A nanobody against a primase-like DNA-binding domain

The target was a primase-like DNA-binding domain-containing protein from Hyphomicrobium, and the sequence used may represent a single domain of it.

Target sequence: MGDKVEELGWQVATFAADRLHPDEYSCVGSSAVWEAYLAWCRERHAVPLAFAVFHNEFEKVAEAVGMKRRQVGAHVNYDGVRVESTVTA

Starting binder, a nanobody of 118 residues: QVQLVETGGGLVQPGGSLKLSCAASGSDFKIIIMGWYRQAPGKQRELVATMINGDRTLSEDSVKGRFTISRDNAKNTVYLQMNSLKPEDTAVYYCNAIILSPTGSHYWGQGTQVTVSS

Predicted starting complex, target first:
Amino acid sequence: MGDKVEELGWQVATFAADRLHPDEYSCVGSSAVWEAYLAWCRERHAVPLAFAVFHNEFEKVAEAVGMKRRQVGAHVNYDGVRVESTVTA
Amino acid sequence: QVQLVETGGGLVQPGGSLKLSCAASGSDFKIIIMGWYRQAPGKQRELVATMINGDRTLSEDSVKGRFTISRDNAKNTVYLQMNSLKPEDTAVYYCNAIILSPTGSHYWGQGTQVTVSS
Repeated sequence: MGDKVEELGWQVATFAADRLHPDEYSCVGSSAVWEAYLAWCRERHAVPLAFAVFHNEFEKVAEAVGMKRRQVGAHVNYDGVRVESTVTA
Repeated sequence: QVQLVETGGGLVQPGGSLKLSCAASGSDFKIIIMGWYRQAPGKQRELVATMINGDRTLSEDSVKGRFTISRDNAKNTVYLQMNSLKPEDTAVYYCNAIILSPTGSHYWGQGTQVTVSS
């Protein structure tokens, strides 16, 4: 059985690859990213991480690729990216 | 646009070693993850080893201790050192990169054949 922390980080990175795209005219808030992650997990029939765990892992991805983050009150915005949310009606 | 170029595959005897390389080239991209998958005949493609953010790694249990993934960030190149090769390691090995770019986020190489046979 592999290291669950590393496996969970892999899950978050895969989500990011599936749903985040560079777009210099866009920004996305951390709540929108979270909702997209929940939708992505539902599509995969996967149990989502707790928010704090997801956010910590997503911050590592954002830092690694150099997303421009801005703290806005209790929320974070990421500039220059858009996030897809695929919700089946 | 990003291209992944794999090298280093071939035929080797059991117990032997190979080193695979995968170079990412193109413009306007940032790498999140690079890694290796493999697909044996009649099987689904499976993860072999991957490196997240250039420091954390994840490997399939059957290759731990035998395969080592490493990355040269300056060259956007990932390596897979494969030691103590077994016939069950025979497969096409694919480089995978997860990147942020205007044109896409997942890239695959064309694959390189690794054959472990007497």

The site comprised helical surface from Gly9 to Ala17 and from Glu57 to Val65, strand residues Leu20, His21, Pro22 and Val81, and loop residues Lys4, Met67 and Gly80. Numbering is sequential along each chain and follows no antibody scheme. All structures and effects on binding were computed, and none has been tested by experiment.

Each candidate carried edits in the binder's recognition loops (CDR1, CDR2 and CDR3) and was compared with the working design, the best found up to that point. The starting binder could not be placed on the target with confidence.

1. I98R/L100G put a charge into CDR3 and removed a nearby hydrophobic side chain. Neither Ile98 nor Leu100 had contacts that could be assigned. The predicted outcome was a destabilized complex, and the edits were dropped. The candidate also lacked a reliable pose, so no contact could explain the loss.

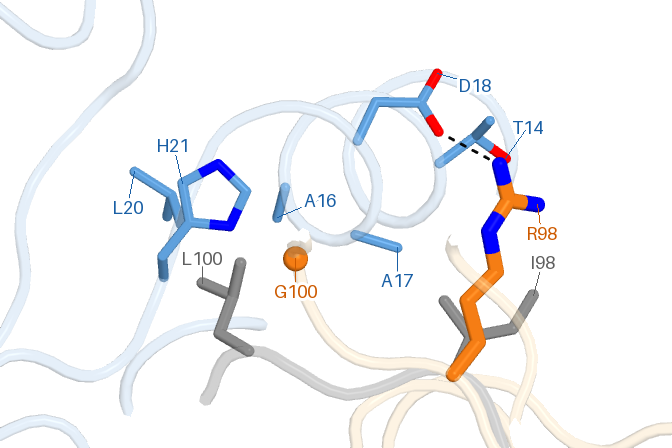
I98R/L100G near target Thr14, Ala17 and Leu20, with the old binder laid onto the new pose, old side chains gray, new ones orange and target residues blue. Throughout, dashed lines are the polar contacts of just the one model drawn; only those that persist from model to model count as bonds in the text.

2. I32N/N53D/S101E altered all three loops, making Ile32 polar and Asn53 and Ser101 acidic. None of these had a defined partner on the target. The edits made predicted binding weaker and were discarded. The binding mode remained uncertain and gave no hint of which edit was responsible.

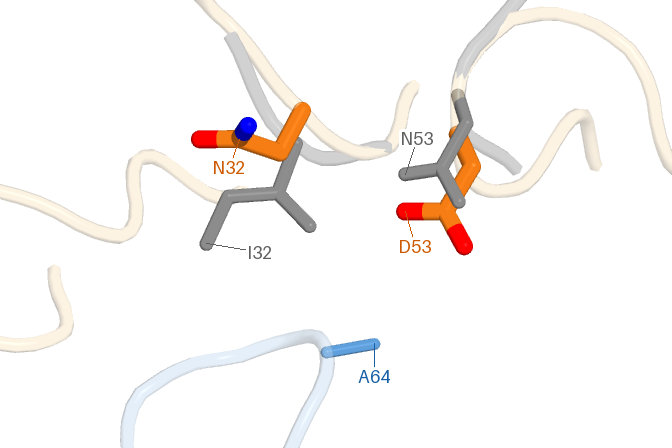
I32N/N53D near target Ala64, with the old binder laid onto the new pose.

3. K30P/L100I/S105G replaced Lys30 in CDR1 and Leu100 and Ser105 in CDR3, again without known contacts. With these edits the predicted affinity rose, and the candidate became the working design. A credible pose emerged, in which Pro30 lay against target Val65, Gly105 grazed Ala17, and Ile100 rested on target Ala16, Ala17, Leu20, Pro22 and Val65. Covering this nonpolar patch probably helped, although the three edits could not be judged separately.

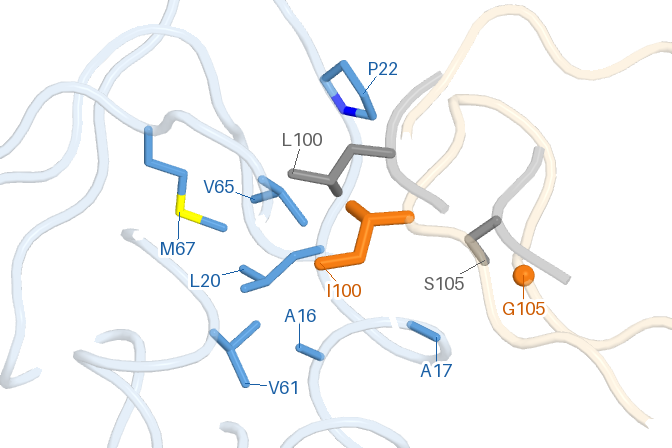
L100I/S105G with target Ala16, Ala17, Leu20, Pro22 and Val65.

4. I32T/T50E changed Ile32 in CDR1, which lay against target Ala13, and Thr50 in CDR2, which lay against target Trp10. Under these edits the interface was predicted to become much weaker, and they were rejected. The pose was no longer dependable. A hydroxyl beside the alanine and a carboxylate beside the tryptophan may each have been costly to remove from water.

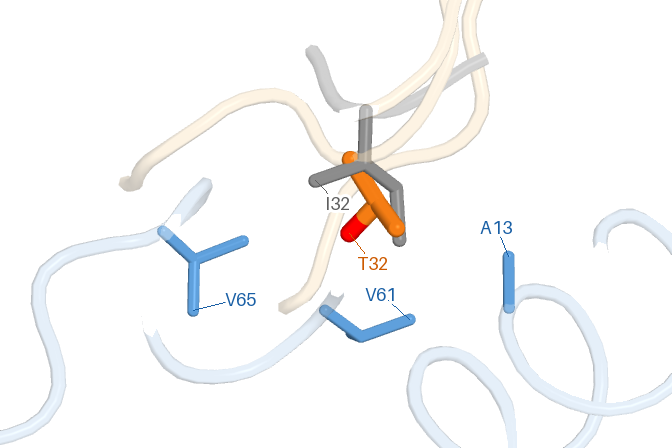
I32T with target Ala13, Val61 and Val65.

5. I52T/L58R/G104V involved CDR2 and CDR3. Ile52 had contacted target Glu6 and Trp10, Leu58 had contacted target Asp3, Glu6 and Glu7, and Gly104 had brushed target Ala17 and His21. Following the edits the modeled complex was far less stable, and the working design stood. No trustworthy pose survived, despite the acidic partners available to Arg58. Less hydrophobic cover for Trp10 or crowding by Val104 could have been the cause.

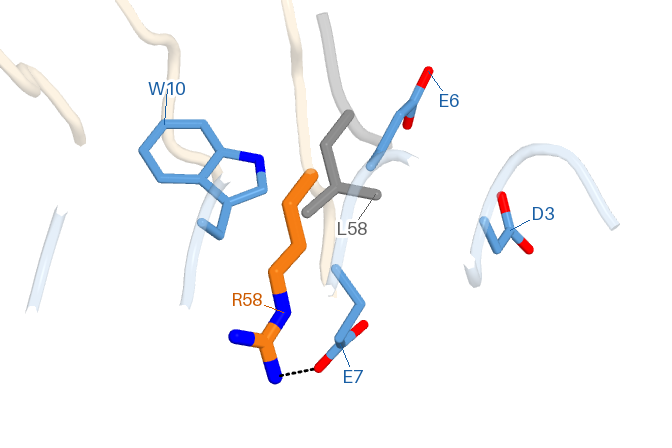
L58R with target Asp3, Glu6, Glu7 and Trp10.

6. D28T/I52L removed the charge of Asp28, a CDR1 residue without lasting contacts, and shifted the branch point of Ile52, beside target Glu6 and Trp10. This variant had increased predicted affinity and was carried forward. Thr28 stayed free, while Leu52 settled on target Gly9 and Trp10. Binder Thr50 gained a hydrogen bond to that tryptophan, and binder Arg56 came to rest against it. A better fit of CDR2 around the indole ring was the likely benefit, though D28T may have contributed.

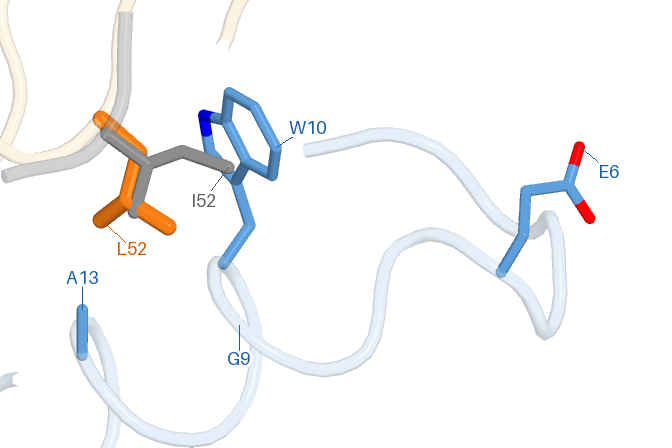
I52L with target Glu6, Gly9, Trp10 and Ala13.

7. P30Y/R56K replaced Pro30, on target Val65, and Arg56, which lay against target Trp10 and formed a salt bridge with Glu57 close to the like charge of Lys60. The computed outcome was a strongly destabilized complex, and the pair was dropped. Tyr30 still met Val65, but Lys56 kept only the unfavorable proximity to Lys60. Binder Ile32 reached target Ala17, while Thr50 lost its hydrogen bond and Phe29 left target Pro22. Lysine apparently could not serve both ring and carboxylate as arginine's flat guanidinium can, although Tyr30 may have shared the blame.

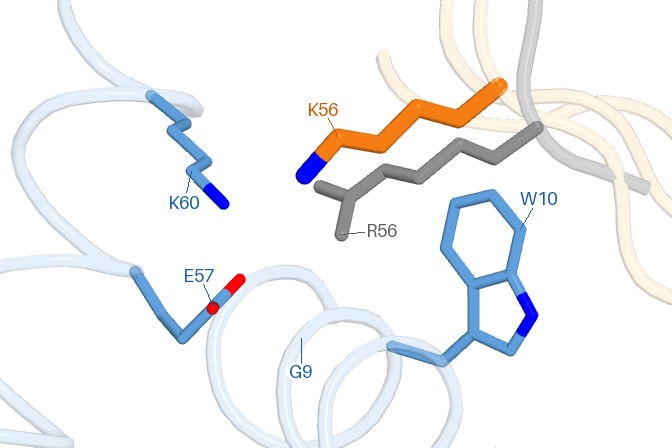
R56K with target Gly9, Trp10, Glu57 and Lys60.

8. I33L/L52N altered two binder residues flanking target Trp10: Ile33 in CDR1, which also touched Ala13, and Leu52, which also touched Gly9. The edits made predicted binding much weaker and were not kept. The binder could no longer be placed reliably. Like the earlier threonine, a polar amide at position 52 was probably a poor cover for the ring, but the effect of Leu33 was not isolated.

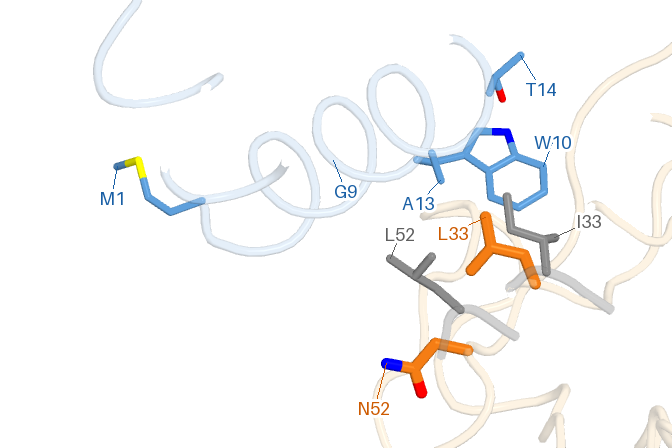
I33L/L52N with target Gly9, Trp10, Ala13 and Thr14.

9. L58I/S101L changed Leu58, on target Glu7 and Trp10, and Ser101, which made a backbone hydrogen bond to target His21. With this pair the predicted affinity fell, leaving the working design in place. Ile58 added target Lys4 to its contacts, and Leu101 reached target Pro22, Met67 and Val81 but lacked the hydrogen bond. Binder Phe29 and Pro102 both came off Pro22, and Asn53 came off target Ala64. The larger leucine seemed to gain contacts at its neighbors' expense.

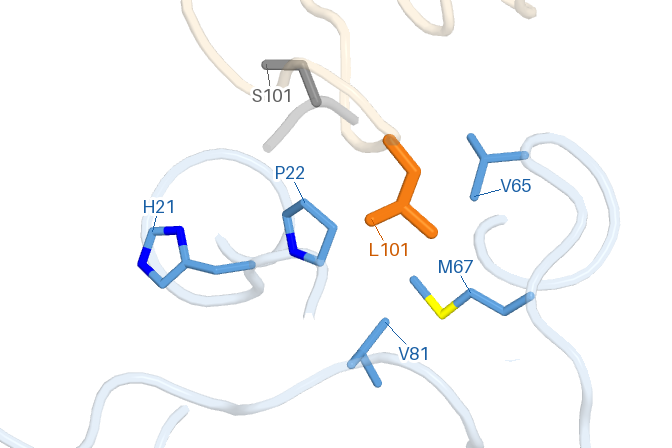
S101L near target His21, Pro22, Met67 and Val81, with the old binder laid onto the new pose.

10. T57I/L58I placed adjacent isoleucines in CDR2, where Thr57 had skimmed target Trp10 and Leu58 had lain on Glu7 and Trp10. Under these edits the modeled interface became weaker, and they were set aside. Ile57 only grazed target Glu6, Ile58 met Glu6, Glu7 and Trp10, and binder Ile32 lost target Ala13. That loss may have mattered, but the contacts gave no clear explanation.

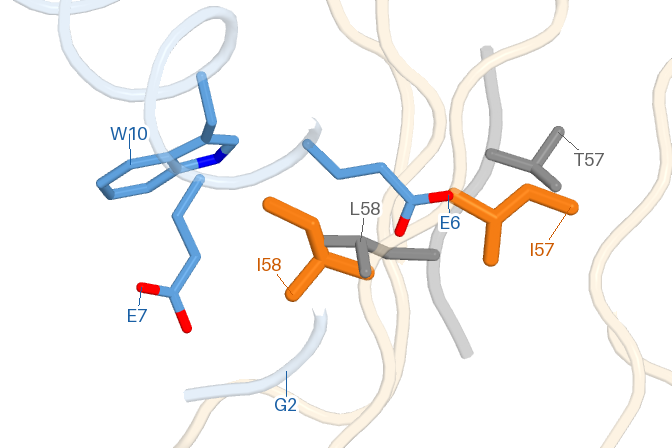
T57I/L58I with target Glu6, Glu7 and Trp10.

11. L58I/I98L/P102S combined the same edit at Leu58 with changes to Ile98, lightly touching target Thr14 and Ala17, and Pro102, resting on target Pro22. Following these edits the complex was predicted to be much less stable, and none was retained. Ile58 kept the old contacts, Leu98 met target Ala13 and Ala17, and Ser102 made only glancing contact with His21 and Pro22. Binder Asn53 gained a hydrogen bond to the backbone of target Ala64. These modest shifts did not account for so large a loss.

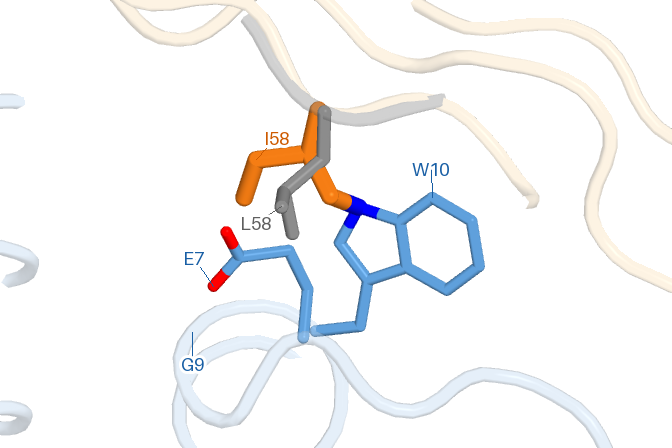
L58I near target Glu7, Gly9 and Trp10, with the old binder laid onto the new pose.

12. T50N/L52D/L58I edited three CDR2 residues touching target Trp10. Thr50 was also hydrogen-bonded to it, Leu52 also met Gly9, and Leu58 also met Glu7. The variant had sharply decreased predicted affinity and was rejected. Asn50 stayed on the ring without the hydrogen bond, Asp52 scarcely reached it, and Ile58 touched nothing else. Binder Asn53 again bonded to the backbone of target Ala64. The result suggested once more that Trp10 preferred a nonpolar partner at position 52, and perhaps threonine at 50.

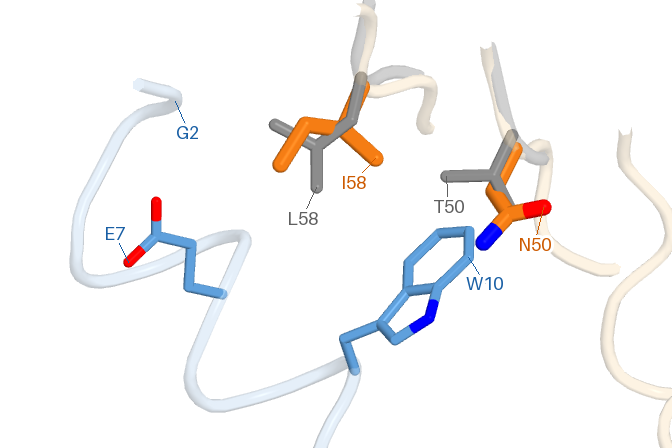
T50N/L58I with target Gly2, Glu7 and Trp10.

13. I31P/P102S/T103R moved a proline into CDR1 and took one out of CDR3. Ile31 and Thr103 had no persistent contacts, and Pro102 lay on target Pro22. The predicted outcome was a stabilized complex, and this became the working design. Pro31 and Arg103 made no lasting contact, and Ser102 brushed target His21 and Pro22. Elsewhere, binder Thr28 gained target Pro22 and Phe29 gained Val65 and Met67, while Arg56 lost its packing on Trp10 and Ile100 left Val65. The benefit was probably indirect, perhaps from a reshaped CDR1 seating Phe29 more fully.

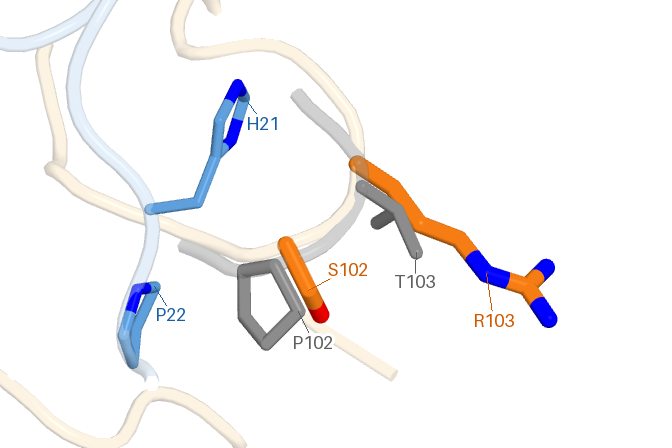
P102S/T103R with target His21 and Pro22.

14. L58I/H106E changed Leu58, now on target Glu6 and Trp10, and His106 in CDR3, which was hydrogen-bonded to target Asp18. The edits made predicted binding stronger and were carried forward. Ile58 lay against target Lys4 and Trp10, and Glu106 had no stable partner. The contacts did not explain the gain, since a hydrogen bond was lost and L58I had also appeared in weaker candidates. Its effect may have depended on the surrounding edits.

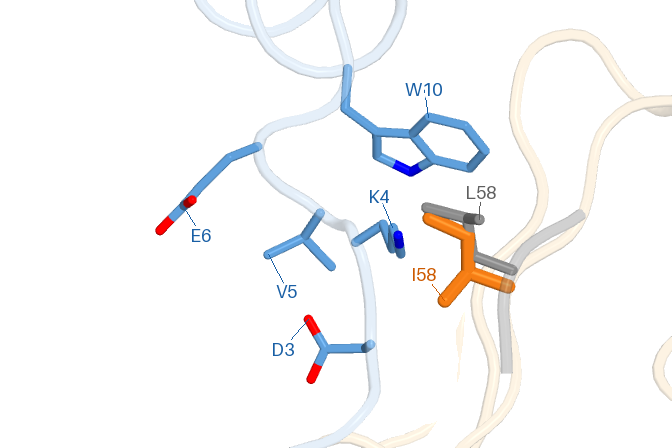
L58I with target Lys4, Glu6 and Trp10.

15. I33A/I98L shortened Ile33, on target Trp10 and Ala13, and reshaped Ile98, in slight contact with target Ala13, Thr14 and Ala17. With these edits the predicted affinity stayed about where it was, and the working design was kept. Ala33 retained only Trp10, whereas Leu98 pressed on Trp10, Ala13, Thr14 and Ala17. Binder Ile32 gained target Ala16, Ala17 and Val65. The neighbors may have made up for the smaller side chain.

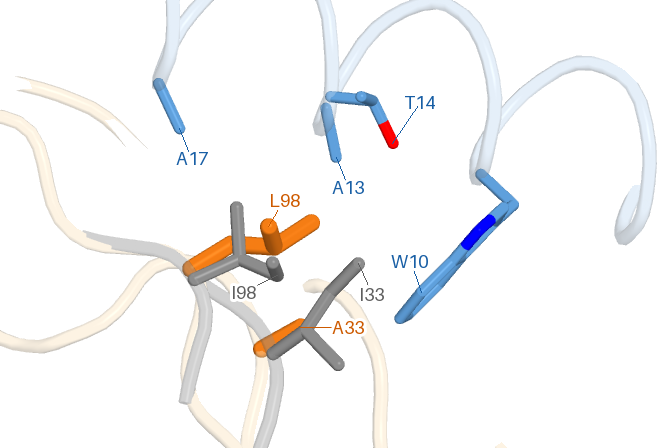
I33A/I98L with target Trp10, Ala13, Thr14 and Ala17.

16. N53D/D55S/I98L moved a negative charge within CDR2 and repeated the edit at Ile98, still loosely against the target helix. Asn53 had touched target Ala64, and Asp55 had no regular partner. Under these edits the modeled interface became neither clearly stronger nor weaker, so they were not adopted. Asp53 kept Ala64, Ser55 remained free, and Leu98 met target Thr14 and Ala17. Binder Gly105 formed a main-chain hydrogen bond with the backbone of Ala17. The CDR2 positions seemed tolerant of these polar exchanges.

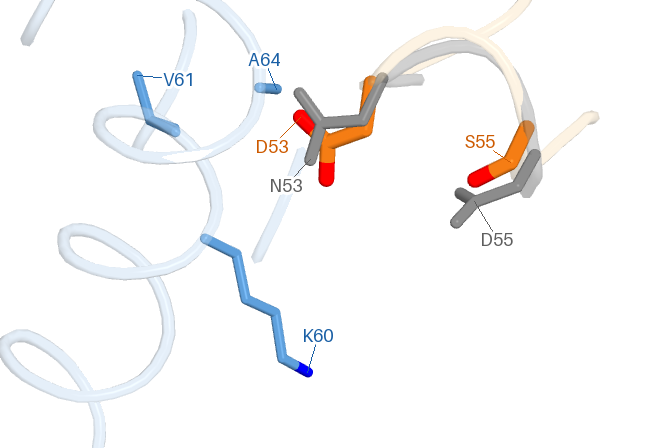
N53D/D55S with target Lys60, Val61 and Ala64.

17. D55S/T57I replaced the unengaged Asp55 and Thr57, which just reached target Trp10. Following the edits the complex was predicted to be about equally stable, and the working design stood. Neither new side chain held a contact, although binder Asn53 met target Lys60 and Gly105 again bonded to the backbone of Ala17. Both edited positions probably lay at the margin of the interface.

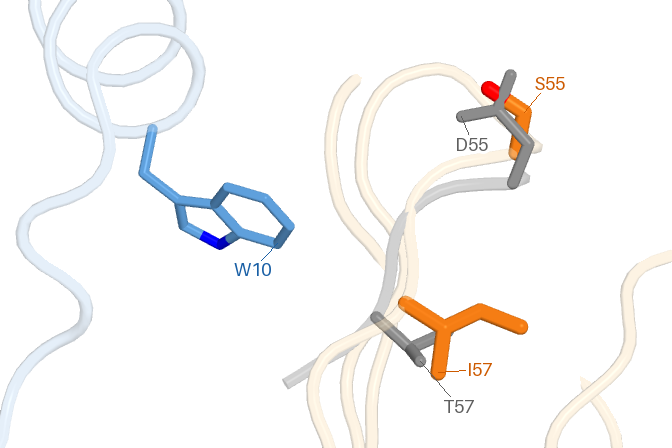
D55S/T57I near target Trp10.

18. P30R/I33A/I99V changed Pro30, on target Val65, Ile33, on target Trp10 and Ala13, and Ile99 in CDR3, which grazed target Ala17. The variant roughly matched the working design in predicted affinity and was not taken up. Arg30 kept Val65, made a main-chain hydrogen bond with it, and also bonded to the backbone of target Glu63 and Ala64. Ala33 kept only Trp10, and Val99 still grazed Ala17. Binder Ile32 gained Val65, and Asn53 gained target Lys60. The new bonds may simply have offset lost packing and proline rigidity.

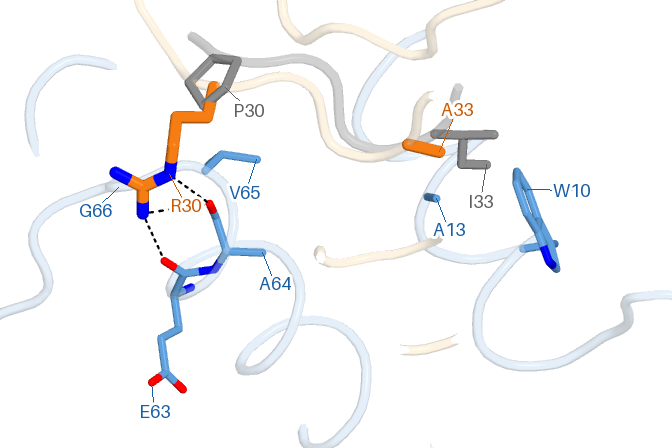
P30R/I33A with target Trp10, Ala13, Glu63, Ala64 and Val65.

The best design overall was candidate 14, carrying D28T/K30P/I31P/I52L/L58I/L100I/P102S/T103R/S105G/H106E. It was predicted to bind far better than the starting nanobody, through a confidently modeled interface.

Final sequence: QVQLVETGGGLVQPGGSLKLSCAASGSTFPPIIMGWYRQAPGKQRELVATMLNGDRTISEDSVKGRFTISRDNAKNTVYLQMNSLKPEDTAVYYCNAIIISSRGGEYWGQGTQVTVSS

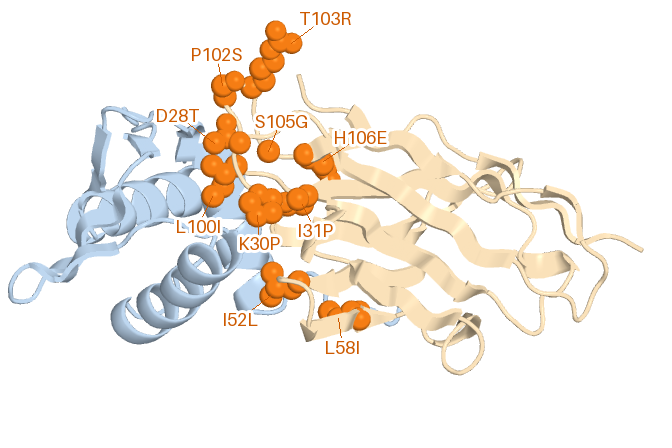
The whole final complex, with the target pale blue, the binder pale orange and the side chains that differ from the start as orange spheres.

The predictions favored a binder that enclosed target Trp10, using a hydrogen-bonding threonine at 50, aliphatic side chains at 52 and 58, and isoleucine at 33, where alanine was also tolerated. Arginine at 56 touched the ring in the final model and paired with target Glu57. On the neighboring nonpolar surface, they favored binder Phe29 against target Pro22, Val65, Met67 and Val81, Pro30 against Val65, Ile32 against Ala13 and Val61, and Ile100 against Ala16, Leu20 and His21. A small serine at 101 supplied a backbone hydrogen bond to His21, and binder Thr28 and Asn53 added contacts with target Pro22 and Ala64.

The predictions disfavored candidates with polar side chains at 32 or 52, replacements for Thr50 or Ser101, or lysine at 56, although each of these was tried only alongside other edits. Extra contacts or hydrogen bonds did not by themselves improve predicted binding. What the models favored most consistently was keeping the tryptophan and the adjoining hydrophobic patch covered.